Editing a minibinder against a flavodoxin domain-containing protein from Clostridia

Target sequence: MDSNNTNRKVVVYTSETGFTKKYAGWIAEDLKCEVMDIKDWRNQKPADYQTVIYGGGFYAGSIKGLKKIKEQMKAYPDVKLIVFATGATPAESKEIIQGAMDANFTAEEKKNIPAFYFQSGLNYEKMSLKYKIMMKMFAGMMKKKADKTPEEQAMAEMLTHSYDYCKKENMKELLEYSE

Starting binder: MEEIRELIRLLYEFLQENSDNDVTKERARKLYEDAEDFFANAPDEEDPENIEIAYSYLIKAFHLFLFGQ

The two are predicted to dock like this:
Amino acid sequence: MDSNNTNRKVVVYTSETGFTKKYAGWIAEDLKCEVMDIKDWRNQKPADYQTVIYGGGFYAGSIKGLKKIKEQMKAYPDVKLIVFATGATPAESKEIIQGAMDANFTAEEKKNIPAFYFQSGLNYEKMSLKYKIMMKMFAGMMKKKADKTPEEQAMAEMLTHSYDYCKKENMKELLEYSE
Amino acid sequence: MEEIRELIRLLYEFLQENSDNDVTKERARKLYEDAEDFFANAPDEEDPENIEIAYSYLIKAFHLFLFGQ
Repeated sequence: MDSNNTNRKVVVYTSETGFTKKYAGWIAEDLKCEVMDIKDWRNQKPADYQTVIYGGGFYAGSIKGLKKIKEQMKAYPDVKLIVFATGATPAESKEIIQGAMDANFTAEEKKNIPAFYFQSGLNYEKMSLKYKIMMKMFAGMMKKKADKTPEEQAMAEMLTHSYDYCKKENMKELLEYSE
Repeated sequence: MEEIRELIRLLYEFLQENSDNDVTKERARKLYEDAEDFFANAPDEEDPENIEIAYSYLIKAFHLFLFGQ
């Protein structure tokens, strides 16, 4: 590990299906910095770092773990916080993504916390039963819908199976920002 | 139409029970209230415009629900 106090970075993640962990590992590799699960992060001193890059998956409108990391980092204003969120929503759905990101940050936080969205995937095999049933019900209704727009058709097709759309290209803006 | 209404309710209830994000919960509540007001006015279920409106509410509720991991 090659770091110093003026440039020391860490990637911290919360990942339930593995997609966020995959991105966190790629970011840490490219930035040549530490990476750890949020469970291990609790043993660390934020003041030892200049930049914390936090990643979480969306769940029920929330970026998992974000509330906790934001509260912790209030005590360390000299440490830069950068956030990325992962989700199944295609990157092309910019208004929907922006709405979801806006729901997770106050106006003040949006000024001070750079935040990025990375499309990931769906993993039906790791979903809870209740969540999977609602996903399947929605997918069934979208399949039945007549006169779908191209966006609706793409969504209906996307929901038919598990997939992994994680791509290193999605990280480009975050990496440039973090130089 | 009744299936759409029922799934909107399930998605709403899931968000209320499982989200720790007050903004998301309020958005879900407002969306659900608007959808229920639409359904309570007994729209003609055969009218394609009413079917499209019902799906519009469902898709919006689903986007609040769907953020993969």

All structures here are predicted, and each verdict on binding comes from scoring a modelled interface, not from a measurement.

1. The first variant combines L11V and F14L in the binder's first helix, where Leu11 touches target Met134 and Phe14 lies against target Tyr59, Tyr131 and Met134. It is inferior by the score, so the starting design remains the current lead. Val11 keeps its contact, but Leu14 reaches only target Lys130 and Met134. Losing the ring's packing against the tyrosines is the likely cost, though neither edit is tested alone.

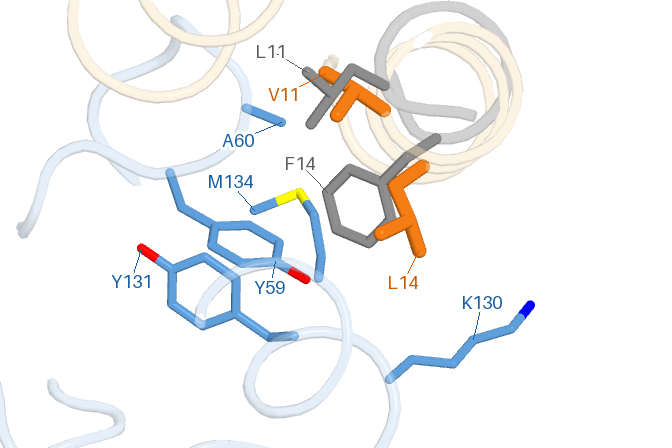
F14L and L11V, with old side chains gray, new ones orange, and target Tyr59, Ala60, Lys130, Tyr131 and Met134 blue. Throughout, dashed lines are the polar contacts of just the one model drawn; the text goes by what most predictions agree on, which may be fewer bonds.

2. N21H and T24N alter a binder loop and the second helix. Both original residues hydrogen-bond to the backbone of target Gly61, and Asn21 also bonds to target Ala103 and Asn104. The variant is predicted to bind more weakly. Asn24 keeps its bond and adds one to target Ser62, while His21 merely rests against target Ser62 and Lys67. The bulkier ring may fit this polar spot poorly.

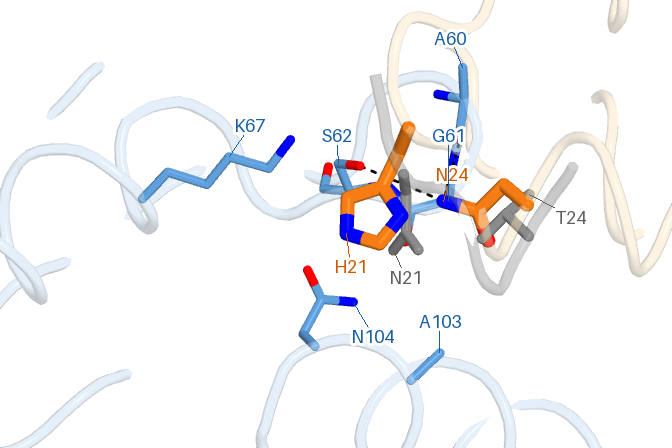
N21H and T24N near target Gly61, Ser62, Lys67, Ala103 and Asn104.

3. Next come I59V and Q69K. Ile59, in the binder's third helix, contacts target Phe138, Met142, Glu152 and Met155, and the terminal Gln69 meets target Thr17. Predicted binding is weaker. Val59 no longer reaches Glu152 or Met155, and Lys69 lies by target Gly99. Valine may underfill the hydrophobic patch, but the altered tail could also contribute.

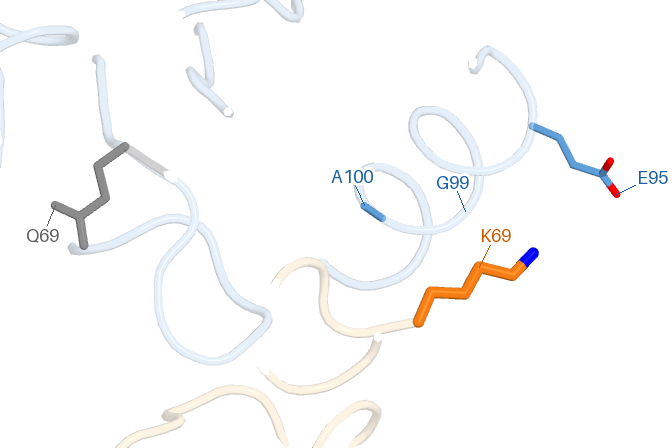
Q69K near target Glu95, Gly99 and Ala100, with the old binder overlaid on the new pose.

4. L15E changes a residue touching target Ala60, and E52I replaces a glutamate that pairs with target Lys145 while sitting near the like-charged target Glu152. By the score, this variant is about level with the current lead, which stays. Glu15 still touches Ala60, and Ile52 finds no lasting partner. Losing an attraction and a repulsion together may roughly cancel out.

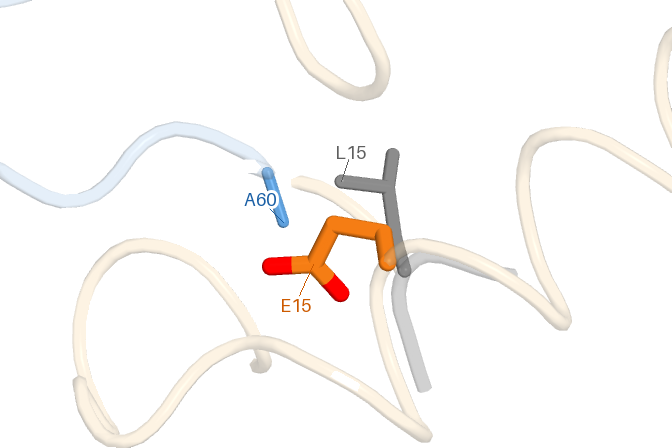
L15E beside target Ala60.

5. L66F and F67I sit at the end of the third helix, where Leu66 touches only target Met135 and Phe67 contacts target Phe58 and Ala100. This variant is predicted to bind more tightly and becomes the current lead. Phe66 reaches target Ala88, Leu122, Met135, Met158 and Leu159, while Ile67 keeps the old partners and adds target Thr89, Ile97 and Tyr117. The new ring plausibly fills a hydrophobic pocket that leucine leaves partly empty, although the credit belongs to the pair.

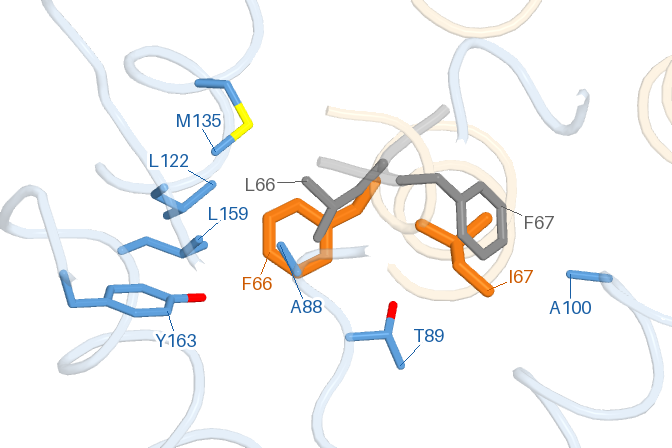
L66F and F67I among target Ala88, Thr89, Ala100, Leu122, Met135 and Leu159.

6. E3N and G68A fall at opposite ends of the binder. Glu3 forms a salt bridge with target Lys144, and Gly68 grazes target Phe58, Tyr59 and Tyr131. Predicted binding is essentially unchanged, and neither edit is kept. Asn3 loses the bridge, while Ala68 contacts Phe58 and bonds through its backbone to Tyr131. Either both effects are minor or they offset each other.

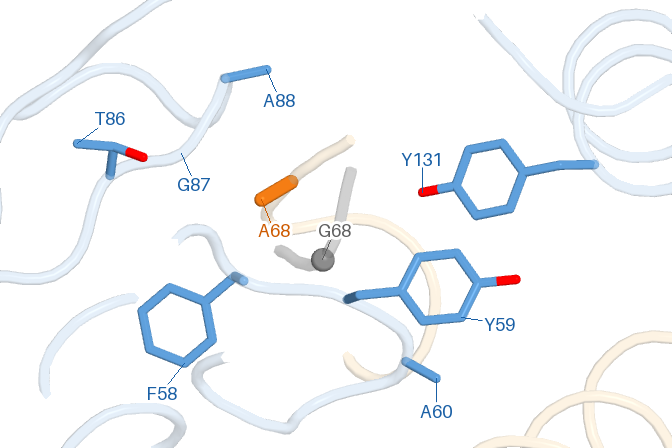
G68A near target Phe58, Tyr59, Ala88 and Tyr131.

7. This variant pairs N21S with Q69A. In the current lead, Asn21 bonds to the backbone of target Gly61 and Ala103, and the Gln69 backbone bonds to target Phe58 and Tyr131. The result is superior by the score, and both edits are carried forward. Ser21 retains just the Ala103 bond, and Ala69 has no stable contact. Since contacts are lost, they do not explain the improvement.

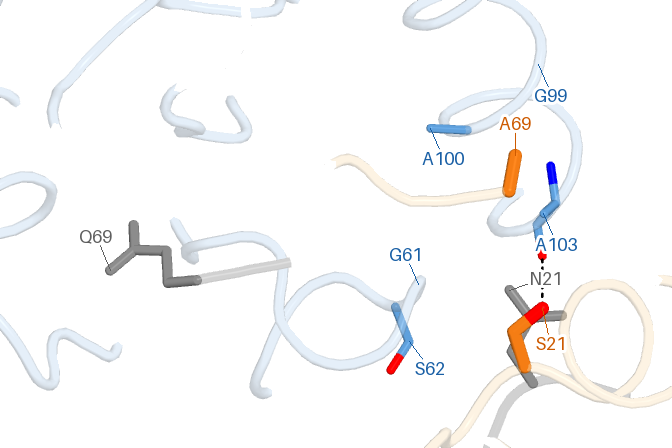
N21S and Q69A with target Gly61, Ser62, Gly99 and Ala103, the old binder superimposed on the new pose.

8. L58I and F65Y are both third-helix edits. Leu58 lies against target Phe138 and Met141, and Phe65 against target Tyr131, Met134 and Met135. Compared with the new lead, the variant is predicted to bind more weakly. Ile58 loses Met141, and Tyr65 only brushes target Ala60, Gly61 and Tyr131. A hydroxyl is costly to bury without a partner, which may push the ring away from the methionines.

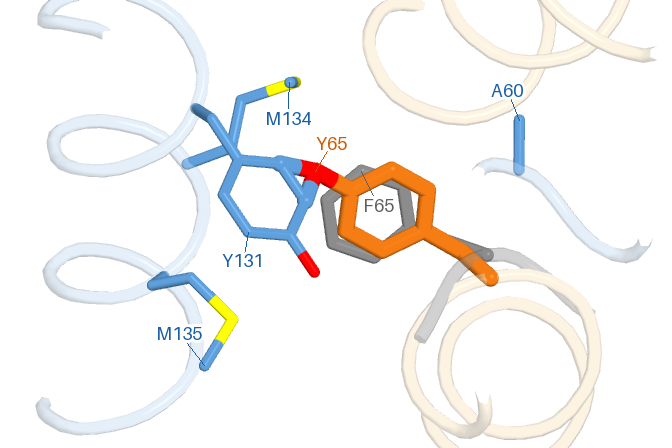
F65Y with target Ala60, Tyr131, Met134 and Met135.

9. F14L and F62L turn two binder rings into leucines. Phe14 spans target Tyr59, Ala60, Lys130, Tyr131 and Met134, while Phe62 sits on target Met135, Phe138 and Leu159. The variant is far inferior by the score. Leu14 holds only Tyr131 and Met134, and Leu62 keeps Phe138 but trades its other partners for target Met155. Leucine probably cannot cover these broad surfaces as a flat ring does.

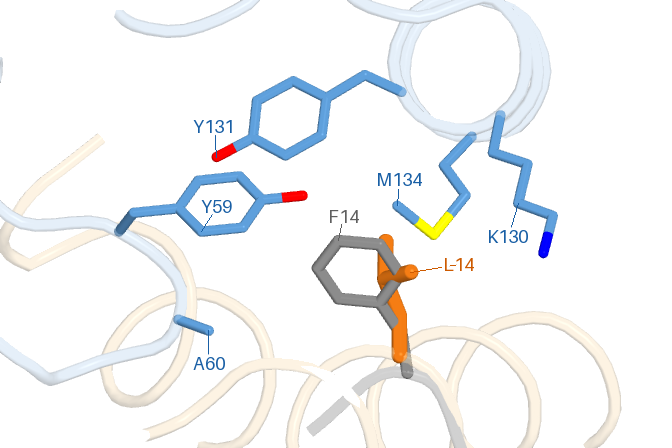
F14L against target Tyr59, Ala60, Lys130, Tyr131 and Met134.

10. L58Y replaces the leucine on target Phe138 and Met141, and L64I replaces one that skims target Ala60 and Gly61. Weaker binding is predicted. Tyr58 keeps both partners and adds a hydrogen bond to the Phe138 backbone, while Ile64 stays peripheral. Elsewhere, binder Leu7 loses target Met134 and Phe138, and binder Phe66 loses target Leu122, so accommodating the tyrosine may disturb other packing.

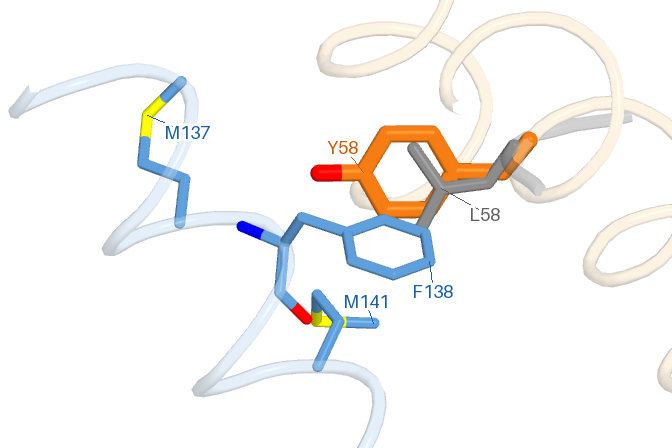
L58Y beside target Met137, Phe138 and Met141.

11. D20E comes with I67P. The backbone of binder Asp20 bonds to target Ser62, and in the current lead Ile67 touches target Ile96. The score is about the same, so the lead stands. Glu20 keeps its bond and reaches target Lys64 and Gly65, while Pro67 rests on target Phe58 and Ala100. Proline is probably tolerated because the helix ends here anyway.

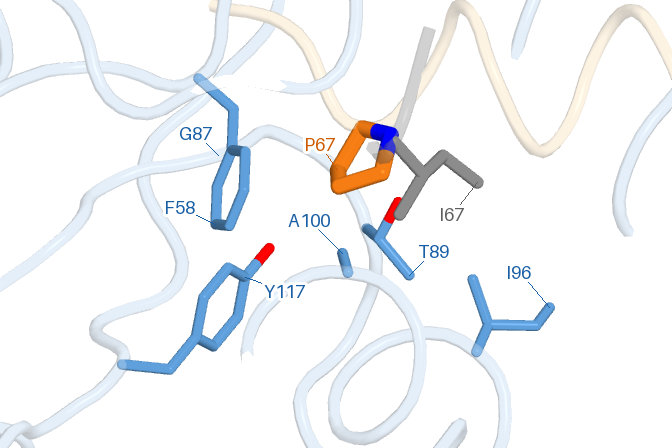
I67P among target Phe58, Thr89, Ile96, Ala100 and Tyr117.

12. The next edits are S21A and Y55K. Ser21 bonds to the backbone of target Ala103, and Tyr55 lies along target Met141 and Lys145, bonding to the Met141 backbone. This variant is predicted to bind far more weakly. Both hydrogen bonds disappear, leaving Ala21 against target Ser62 and Lys55 against Lys145. Exchanging a packed ring for a positive charge beside another lysine is a likely cause, though the serine's share is unknown.

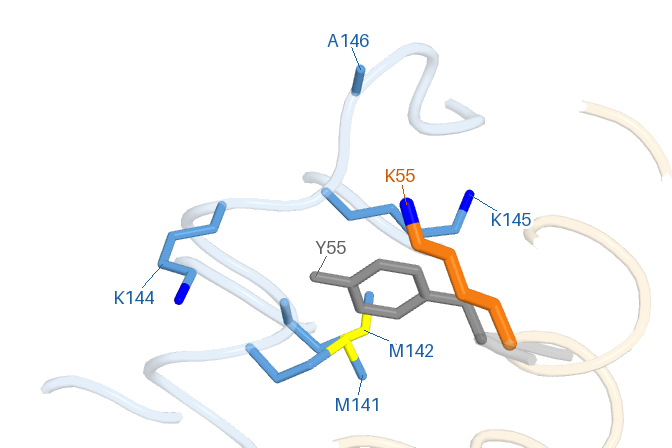
Y55K near target Met141, Met142, Lys144 and Lys145.

13. F62L and F65Y now appear together, replacing the rings that share target Met135 and also touch target Phe138, Leu159, Tyr131 and Met134. By the score, the combination is far inferior. Leu62 again contacts target Phe138 and Met155, and Tyr65 again makes only glancing contact, so neither holds Met135. Both F62L variants fall a long way, which suggests, without isolating it, that this ring matters.

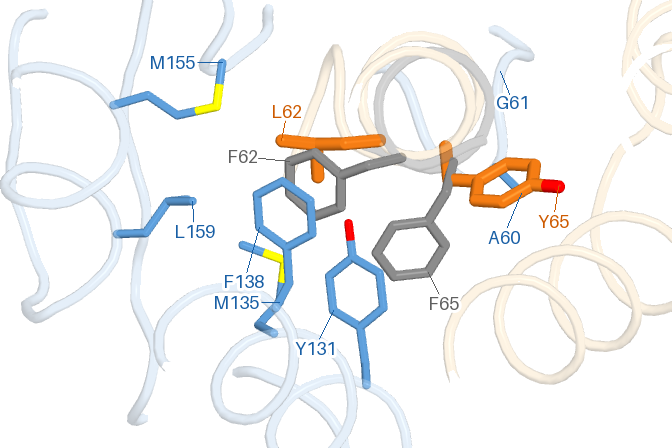
F62L and F65Y with target Tyr131, Met135, Phe138, Met155 and Leu159.

14. E17R and S19A lie where the first helix runs into the loop. Glu17 forms a salt bridge with target Lys130, and Ser19 bonds to the backbone of target Ala60. The pair is inferior by the score. Arg17 has no consistent partner, and Ala19 touches Ala60 without the bond. Reversing the charge beside a lysine and removing the hydroxyl could each contribute.

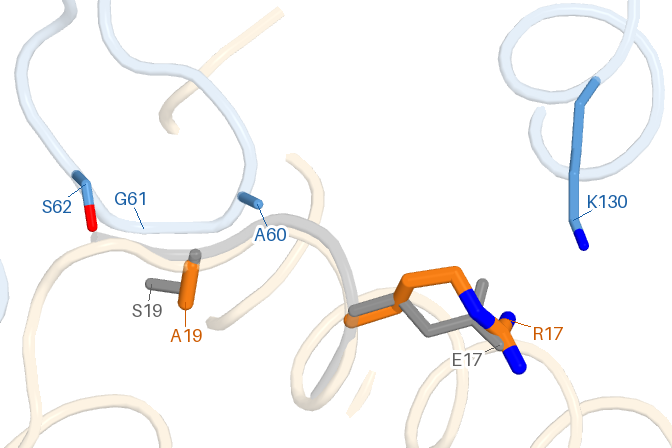
E17R and S19A near target Ala60, Gly61, Ser62 and Lys130.

15. F62V and F66W shrink one side chain and enlarge its neighbour. Both phenylalanines touch target Met135 and Leu159, with Phe62 also on target Phe138 and Phe66 on target Ala88 and Leu122. The variant is predicted to bind more weakly. Val62 retains only Phe138, while Trp66 loses Leu122 and gains target Met155 and Met158. Tryptophan may partly make up for the packing that valine gives up.

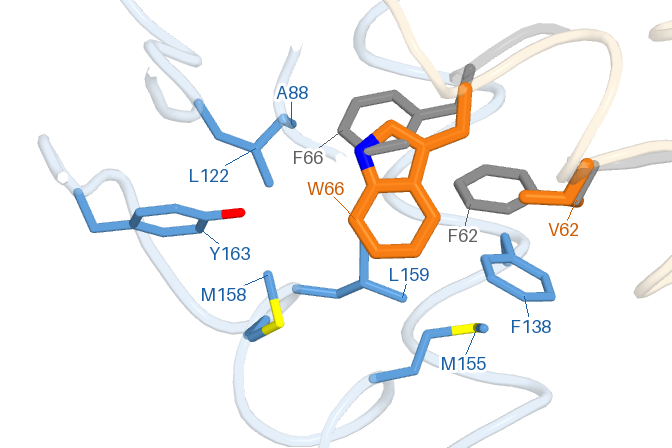
F62V and F66W among target Ala88, Leu122, Phe138, Met155, Met158 and Leu159.

16. S21T and I67V change the serine bonded to target Ala103 and the isoleucine touching target Ile96. Predicted binding hardly moves, and the current lead is retained. Thr21 shifts to target Ser62 and Asn104, while Val67 contacts target Phe58 and Tyr117 and makes backbone bonds to target Ala88 and Thr89. Both positions seem to allow alternative arrangements, so the Ala103 bond may be replaceable.

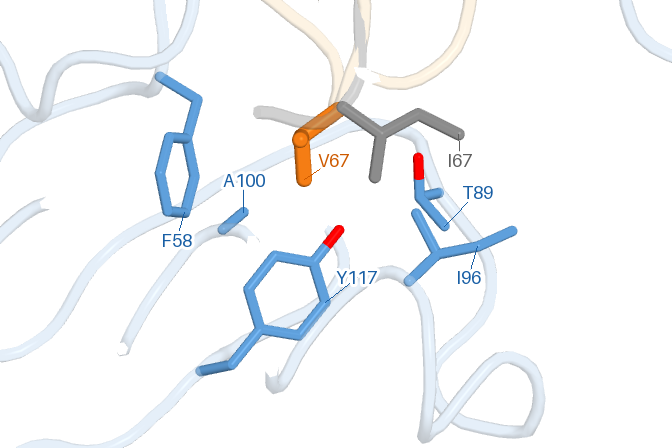
I67V with target Phe58, Thr89, Ile96, Ala100 and Tyr117.

The best design overall is variant 7, carrying N21S, L66F, F67I and Q69A. It is predicted to bind more tightly than the start, and its interface is modelled with confidence.

Final binder: MEEIRELIRLLYEFLQENSDSDVTKERARKLYEDAEDFFANAPDEEDPENIEIAYSYLIKAFHLFFIGA

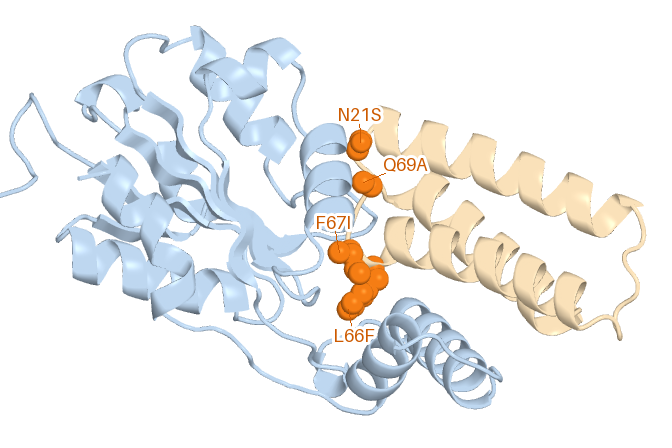
The final complex, with the target pale blue, the binder pale orange, and the side chains changed by N21S, L66F, F67I and Q69A as orange spheres.

The predictions favor a binder that covers the target's methionine-rich surface, around Met134, Met135, Phe138 and Met141, with well-fitted hydrophobic side chains. On the binder, that means phenylalanine at 14, 62, 65 and 66, supported by Leu7, Tyr55, Leu58 and Ile59. Around this core they favor binder Glu17 opposite target Lys130, binder Ser19 and Thr24 bonding to the backbone of target Ala60 and Gly61, and a small polar residue at binder position 21. Binder positions 3, 15, 20, 52, 67 and 68 appear more forgiving.

Because the edits come in pairs, these preferences are inferences. On that basis, the predictions argue against smaller side chains at binder positions 14, 59 and 62, tyrosine at 58 or 65, and positive charges at 17 or 55, where the target presents lysines.